Nanobody variants against a DUF3846 domain-containing protein from Bacillota

Target sequence: MKGMPKTLRVLMVEPHETPHELFITDRLDDLQETVGGLIEVISNGDGTLIVCNDEAKLNGMDGNRRLSGDVIAGPFFIVGEDGENFRSLTDEEMQKYMQRFQEIEDISPGEVQSNMGFYFFSL

Starting nanobody sequence: EVQLVESGGGLVQPGGSLTLSCAASGFTVSNTAMAWYRQAPGKKRELVAYIFRSGFTFYMKSVKGRFTISRDNAKNSVYLQMNSLRAEDTAVYYCAATISSPKRQYWGQGTLVTVSS

Structure prediction before any mutation:
């Protein structure tokens, strides 16, 4: 019998909404469904990761939040890093990121496209 | 059918206290993340207090230390104790529940809190 999928406590951040707690599995299809497509993973540098939609900007999804001079488009969630695997967020991490992403940002389609740079225009 | 019914709003003077209640039906509050939001006229709805499934809490900065969110599992209800009320706390307060399957948020109809002399 192969191992059961692990349930992960994550913080979900959708465009135009404040963050909320969500429980998902570490199955690829559940991760993809949660962000609405293929996943991209970005490290926060503190043992947590952002999982977002790899094609969100190309597919015209709304801007969600700004991150260090870039824009994340579409839904994303924060999850813990455990080596090469995901882990649930702690209560402290949930509170940290609940505060970090509390402000709903107004991000125009033009700003989303600008943060793709010339790459989008080269396709 | 999921329903959330808020009560306990009213008129109160600055520095006063109120307790808001949210009676839930169609699900159990004990294993559900619950929240209070508020919306003042002409403003965006903002999160006031959040209670995670674990029971750990989060508060917006302006209410931390004055407001307390809690569950009563026996009554299937969530409360917001509001102390040291200020004029800027005037808003319609909404109870919300996040249910993971399907991934959906449910809202009550709101209860008005007015803080005025």
């Amino acid at each position: 019998m192969k191992g059961m999928p692990k349930t992960l406590r994550v913080l979900m951040v959708e465009p135009h909404e404040t963050p909320h707690e969500l429980f998902i599995t570490d199955r690829l299809d559940d991760l993809q469904e949660t962000v609405g497509g293929l996943i991209e993973v970005i490290s926060n540098g503190d043992g947590t990761l952002i999982v977002c939609n790899d094609e969100a900007k190309l597919n015209g999804m709304d801007g969600n939040r700004r991150l260090s001079g870039d824009v994340i488009a579409g839904p994303f969630f924060i999850v813990g890093e455990d080596g090469e695997n995901f882990r649930s967020l702690t209560d402290e991490e949930m509170q940290k990121y609940m505060q970090r992403f509390q402000e709903i940002e107004d991000i125009s389609p033009g700003e989303v496209q600008s943060n793709m740079g010339f790459y989008f225009f080269s396709l | 059918e999921v329903q959330l019914v808020e009560s306990g709003g009213g008129l109160v003077q600055p520095g006063g206290s109120l307790t808001l209640s949210c009676a839930a039906s169609g699900f159990t509050v004990s294993n559900t993340a619950m929240a209070w939001y508020r919306q003042a006229p002409g403003k965006k709805r903002e999160l006031v207090a959040y209670i995670f499934r674990s029971g750990f809490t989060f508060y917006m900065k302006s209410v931390k230390g004055r407001f307390t969110i809690s569950r009563d599992n026996a009554k299937n209800s969530v409360y917001l104790q509001m102390n040291s009320l200020r004029a800027e706390d005037t808003a319609v307060y909404y109870c919300a529940a996040t249910i993971s399957s399907p991934k959906r948020q449910y809202w009550g109809q709101g209860t008005l809190v007015t803080v005025s002399s």

The site on the DUF3846 protein centres on a strand (His20 to Ile24) and a helix (Asp91 to Gln99), bordered by Arg9, the loop residues Thr18 and Gln102, and a second helix bearing Asp30, Glu33 and Thr34. All structures and binding outcomes here are computed, and none is measured. Numbering is sequential along each chain and follows no antibody scheme. Each candidate is made from, and compared with, the best design so far, called the reference.

The first candidate, F52H, changes a CDR2 phenylalanine that lies against the target's Glu21, Met94 and Met98. The binder's predicted hold on the target is far weaker. No reliable bound arrangement emerges, perhaps because the smaller, more polar imidazole is a poor partner for two methionines.

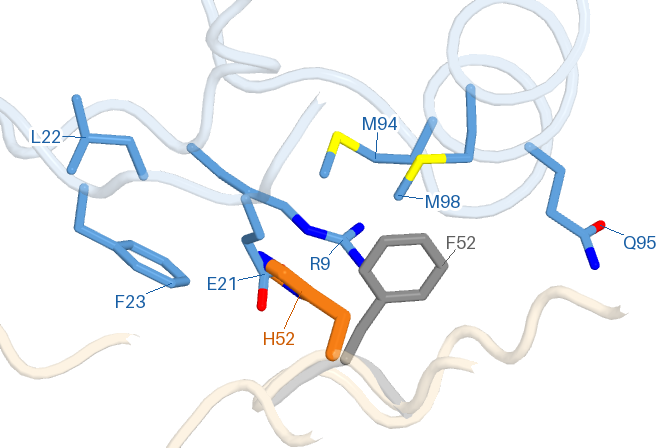
F52H laid onto the reference pose near target Glu21, Met94 and Met98, with the old side chain gray, the new one orange and target residues blue. Only one of the repeated predictions is pictured each time, with dashes for its possible hydrogen bonds; the text goes by what most predictions agree on, which may be fewer bonds.

Y50S/F58V replaces two CDR2 aromatics. Tyr50 touches the target's His20, Glu21 and Met98 and hydrogen-bonds to the Glu21 backbone, while Phe58 rests on Met98 and Gln99. The modelled interaction is greatly weakened, and the binder cannot be placed with confidence. Smaller side chains probably leave Met98 less covered, although the two effects cannot be separated.

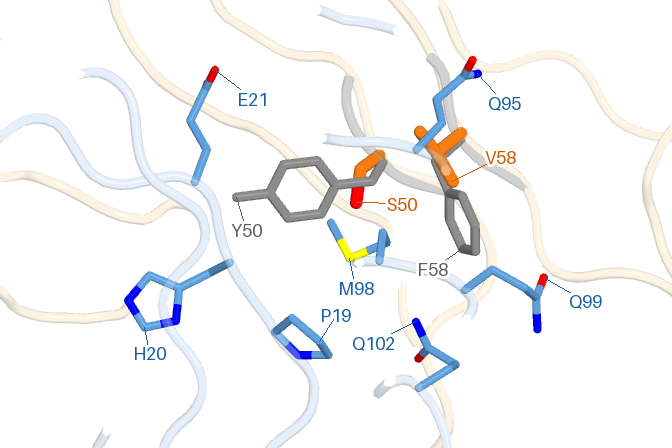
Y50S/F58V laid onto the reference pose near target His20, Glu21, Met98 and Gln99.

Y50E alters only the tyrosine, which spans the target's strand and helix. Predicted affinity declines sharply, leaving no dependable pose. Glutamate lacks the ring's packing surface and would bring a negative charge close to the target's Glu21.

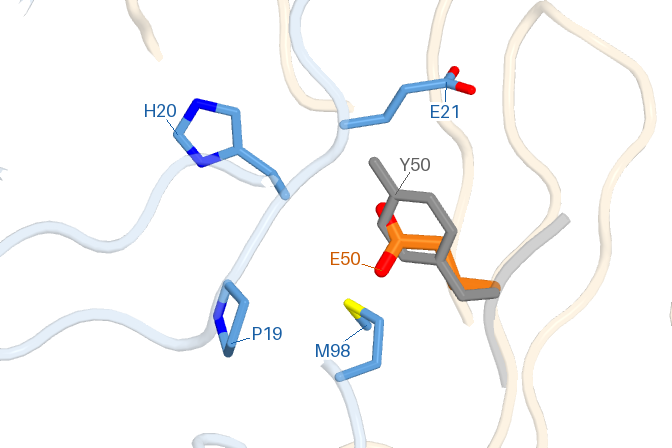
Y50E beside target Pro19, His20, Glu21 and Met98.

F58W/R104K enlarges the ring on target Met98 and Gln99 and exchanges a CDR3 arginine that has no persistent target contact. There is reason to expect stronger binding, and both swaps enter the reference. Trp58 keeps the old contacts, reaches the target's Gln95 and Gln102, and hydrogen-bonds to Gln99. Lys104 makes no lasting contact, and binder Lys103 loses its salt bridge to target Asp30. The broad indole, with its NH donor, plausibly suits this glutamine-rich patch, but neither swap is tested alone.

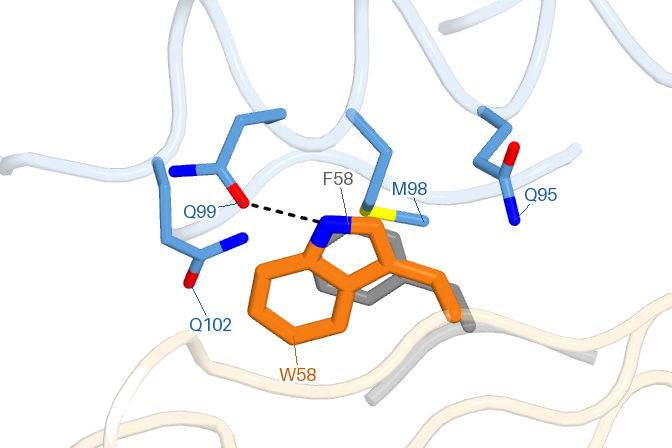
F58W beside target Gln95, Met98, Gln99 and Gln102.

F52L/W58F puts leucine in place of the ring on target Glu21, Met94 and Met98, and returns the tryptophan on the glutamine patch to phenylalanine. The computed hold is much weaker, with no trustworthy pose. Leucine may fit less well than a flat ring, and the indole's hydrogen bond is removed at the same time.

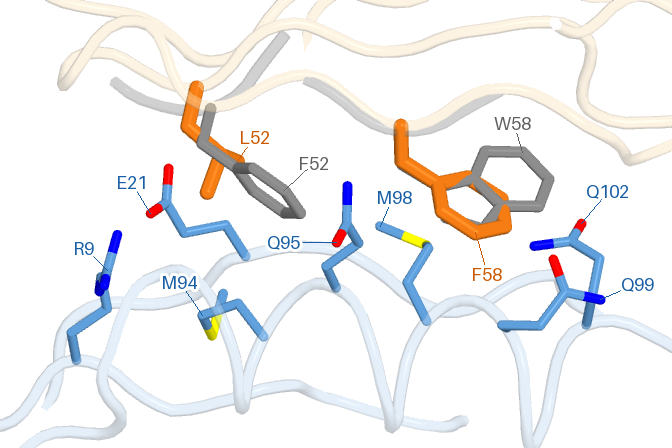
F52L/W58F laid onto the reference pose near target Glu21, Met94, Met98 and Gln99.

W58T acts solely on the tryptophan that covers the target's Gln95, Met98, Gln99 and Gln102. The interaction is predicted to be severely weakened, and the binder's placement becomes uncertain. Threonine is probably too short to span this surface.

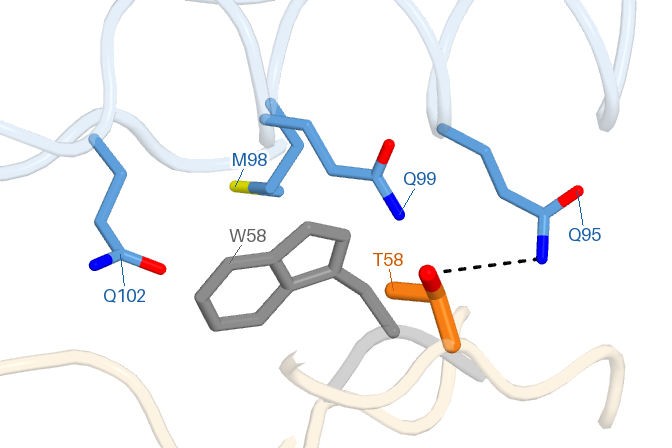
W58T beside target Gln95, Met98, Gln99 and Gln102.

S54L replaces a CDR2 serine that hydrogen-bonds to the target's Asp91. Computed affinity declines steeply, and no convincing complex forms. Leucine cannot make that bond and would set a bulky nonpolar group beside a carboxylate.

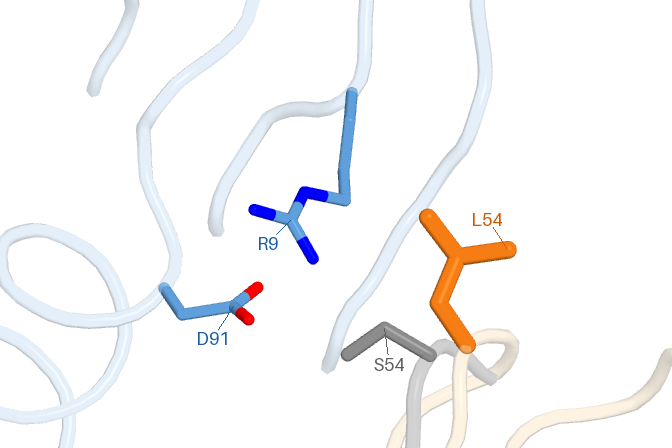
S54L beside target Arg9 and Asp91.

S54I/F56N changes the same serine together with Phe56, which lies on the target's Asp91 and Gln95. Binding is expected to be far weaker. The pose is unresolved, and the missing hydroxyl, the missing ring or both could be responsible.

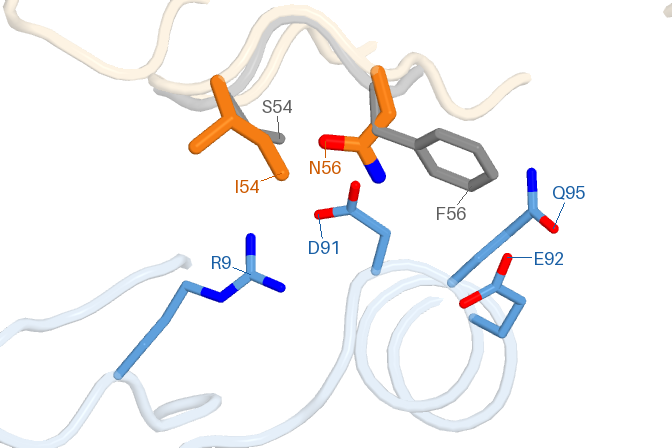
S54I/F56N laid onto the reference pose near target Arg9, Asp91 and Gln95.

N31D adds a negative charge at a CDR1 position with no sustained target contact. The predicted hold is stronger, and the swap is carried forward. Asp31 also stays clear of the target, but Ser100 in CDR3 now touches target Phe23 and hydrogen-bonds to its backbone. An indirect effect on the loops is possible, though the contacts do not show how it would arise.

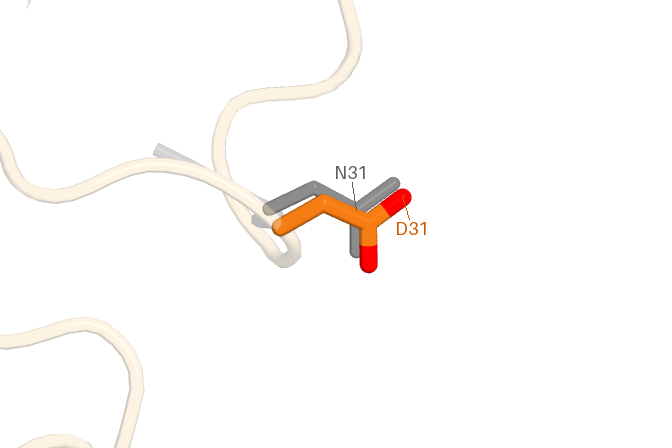
N31D, with no target residue close enough to be drawn.

F56M/T98L alters the ring on target Asp91 and Gln95 and a CDR3 threonine that meets target His20. The modelled interaction is weakened. Both new side chains keep the same partners, yet binder Ser54 loses its bond to Asp91 and binder Ser100 lets go of Phe23. One or both swaps may shift how the binder sits, at the expense of contacts elsewhere.

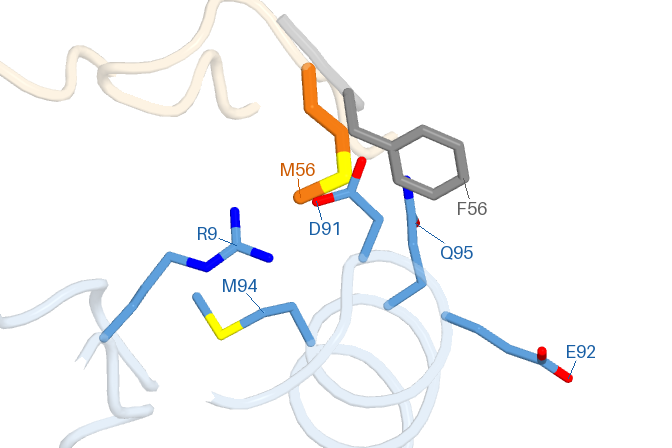
F56M beside target Asp91, Met94 and Gln95.

F52Y adds a hydroxyl to the ring that contacts target Glu21, Met94 and Met98. Predicted affinity declines greatly, and no reliable pose is found. The space by the methionines may accommodate a longer, polar-tipped ring poorly.

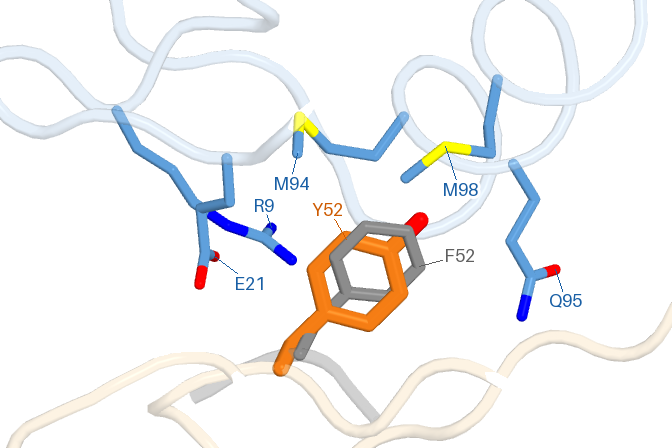
F52Y beside target Glu21, Met94 and Met98.

Y50I/W58N replaces the tyrosine bonded to the target's Glu21 backbone and the tryptophan on Met98, Gln99 and Gln102. There is reason to expect much weaker binding. The binder has no settled position, consistent with the earlier candidates that remove either ring.

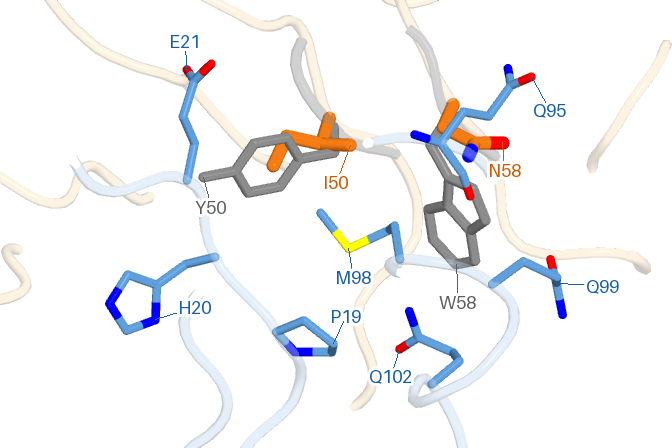
Y50I/W58N laid onto the reference pose near target Glu21, Met98, Gln99 and Gln102.

P102R exchanges a CDR3 proline that makes no regular contact with the target. The computed hold is stronger, and the swap joins the reference. Arg102 has no steady partner either, but its neighbour Lys103 gains a salt bridge to target Glu33. Removing proline may let the loop adjust, and the added positive charge may suit the acidic helix.

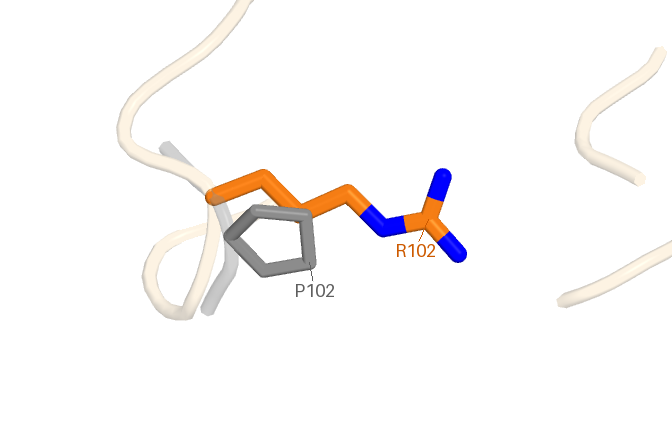
P102R, with no target residue near enough to be drawn.

F52Y is next made in this reference, where Phe52 still meets target Glu21, Met94 and Met98. The predicted interaction is greatly weakened. Tyr52 keeps those contacts and also touches and hydrogen-bonds to target Gln95, while binder Ser54 loses a bond that it makes to target Arg9 in the reference. Fitting the hydroxyl may disturb CDR2, so an extra hydrogen bond need not be a net gain.

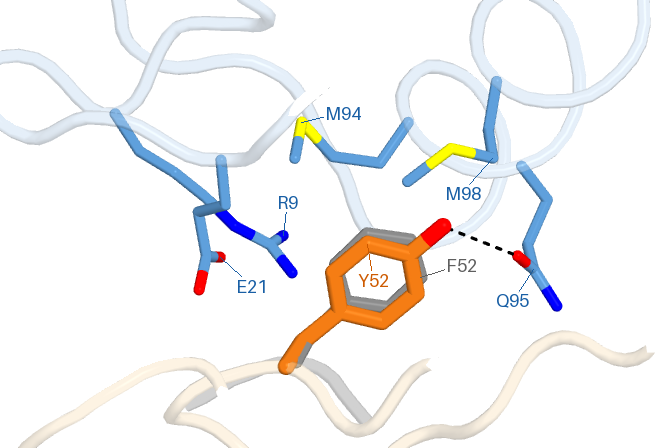
F52Y beside target Arg9, Glu21, Met94, Gln95 and Met98.

Y59V changes a CDR2 tyrosine that only grazes the target's Gln99. Modelled affinity holds about steady, and the reference keeps Tyr59. Valine brushes Gln99 just as lightly, suggesting that this ring contributes little to the interface.

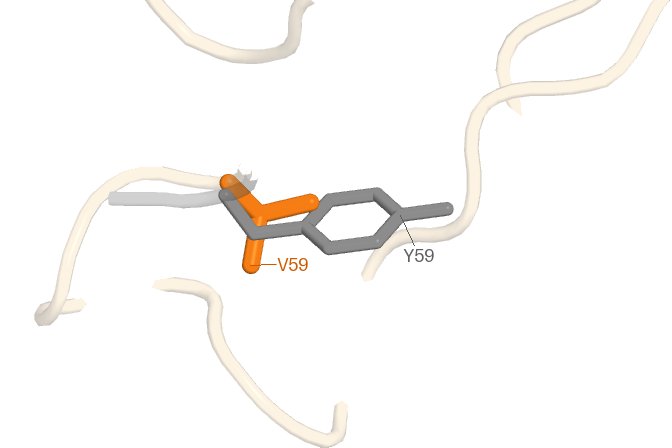
Y59V, with no target residue close enough to be shown.

F52G removes the side chain lying on target Glu21, Met94 and Met98. Binding is expected to be far weaker. Gly52 scarcely reaches Glu21 and loses both methionines. Binder Phe56 picks up a contact with Met94, apparently too little to compensate.

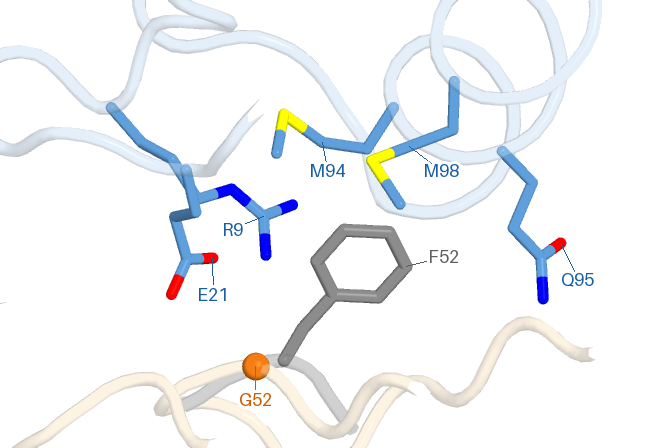
F52G beside target Glu21, Met94 and Met98.

F52P/W58E replaces two rings that share the target's Met98. The predicted hold is much weaker, with no credible pose. Lost aromatic packing is a likely cause, and proline may also distort CDR2.

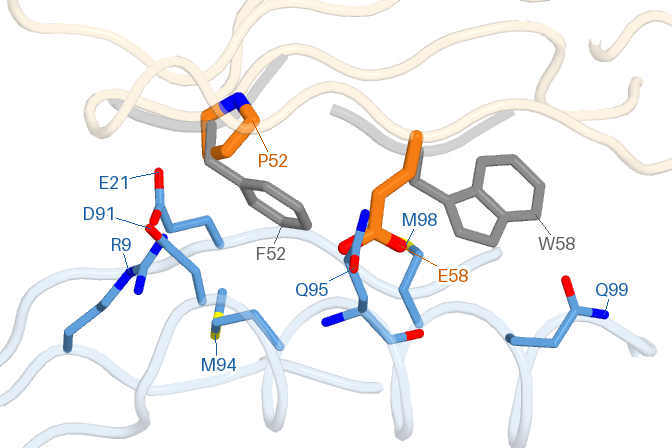
F52P/W58E laid onto the reference pose near target Glu21, Met94, Met98 and Gln99.

S100W changes the serine that touches target Phe23 and bonds to its backbone. The computed interaction is severely weakened. Trp100 lies against the target's Thr7 and Phe23, but the backbone bond disappears, as does the bond from binder Ser54 to target Arg9. The bulky indole probably prevents a close approach to the strand.

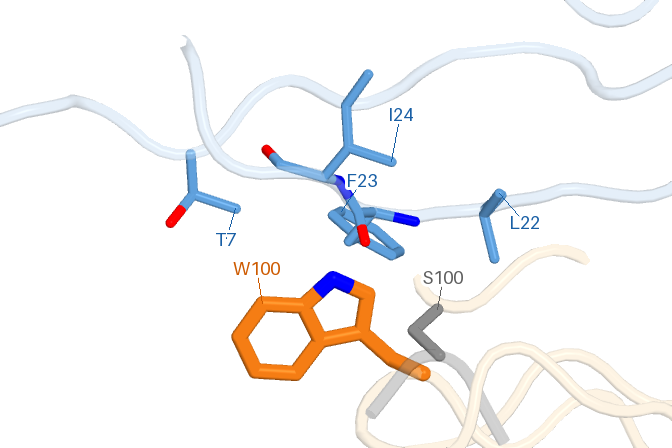
S100W beside target Thr7, Leu22, Phe23 and Ile24.

The best design overall is N31D/F58W/P102R/R104K, whose predicted binding is far stronger than that of the starting nanobody.

Final sequence: EVQLVESGGGLVQPGGSLTLSCAASGFTVSDTAMAWYRQAPGKKRELVAYIFRSGFTWYMKSVKGRFTISRDNAKNSVYLQMNSLRAEDTAVYYCAATISSRKKQYWGQGTLVTVSS

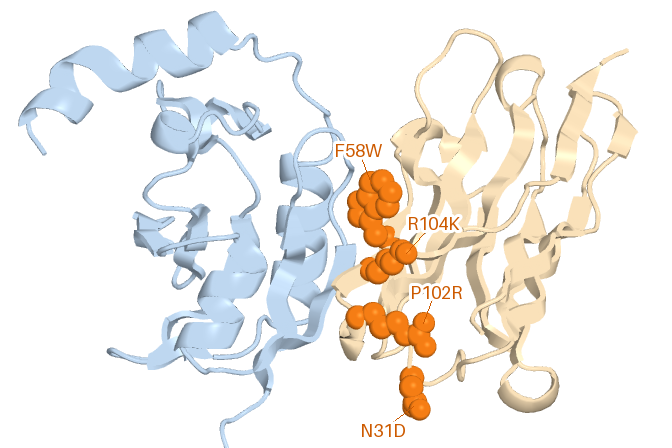
The whole final complex, with the target pale blue, the binder pale orange and the side chains that differ from the start as orange spheres.

The predictions favor a binder whose CDR2 gathers three aromatic side chains around the target's Met98. These are tyrosine at 50, which also bonds to the Glu21 backbone, phenylalanine at 52, which also covers Met94, and a large ring at 58, where the best design's tryptophan bonds to Gln99. Small hydrogen-bonding side chains are favored at binder position 54, facing target Arg9 and Asp91, and at 100, facing the Phe23 backbone. The best design also keeps Phe56 and Thr98, which are changed only in paired swaps, and its Lys103 forms salt bridges with target Asp30 and Glu33. Binder Asp31 and Arg102 appear to help indirectly, and position 59 tolerates valine. The predictions argue against removing the rings at 50 and 58, placing bulky hydrophobic residues at 54 or 100, and replacing Phe52, even with tyrosine.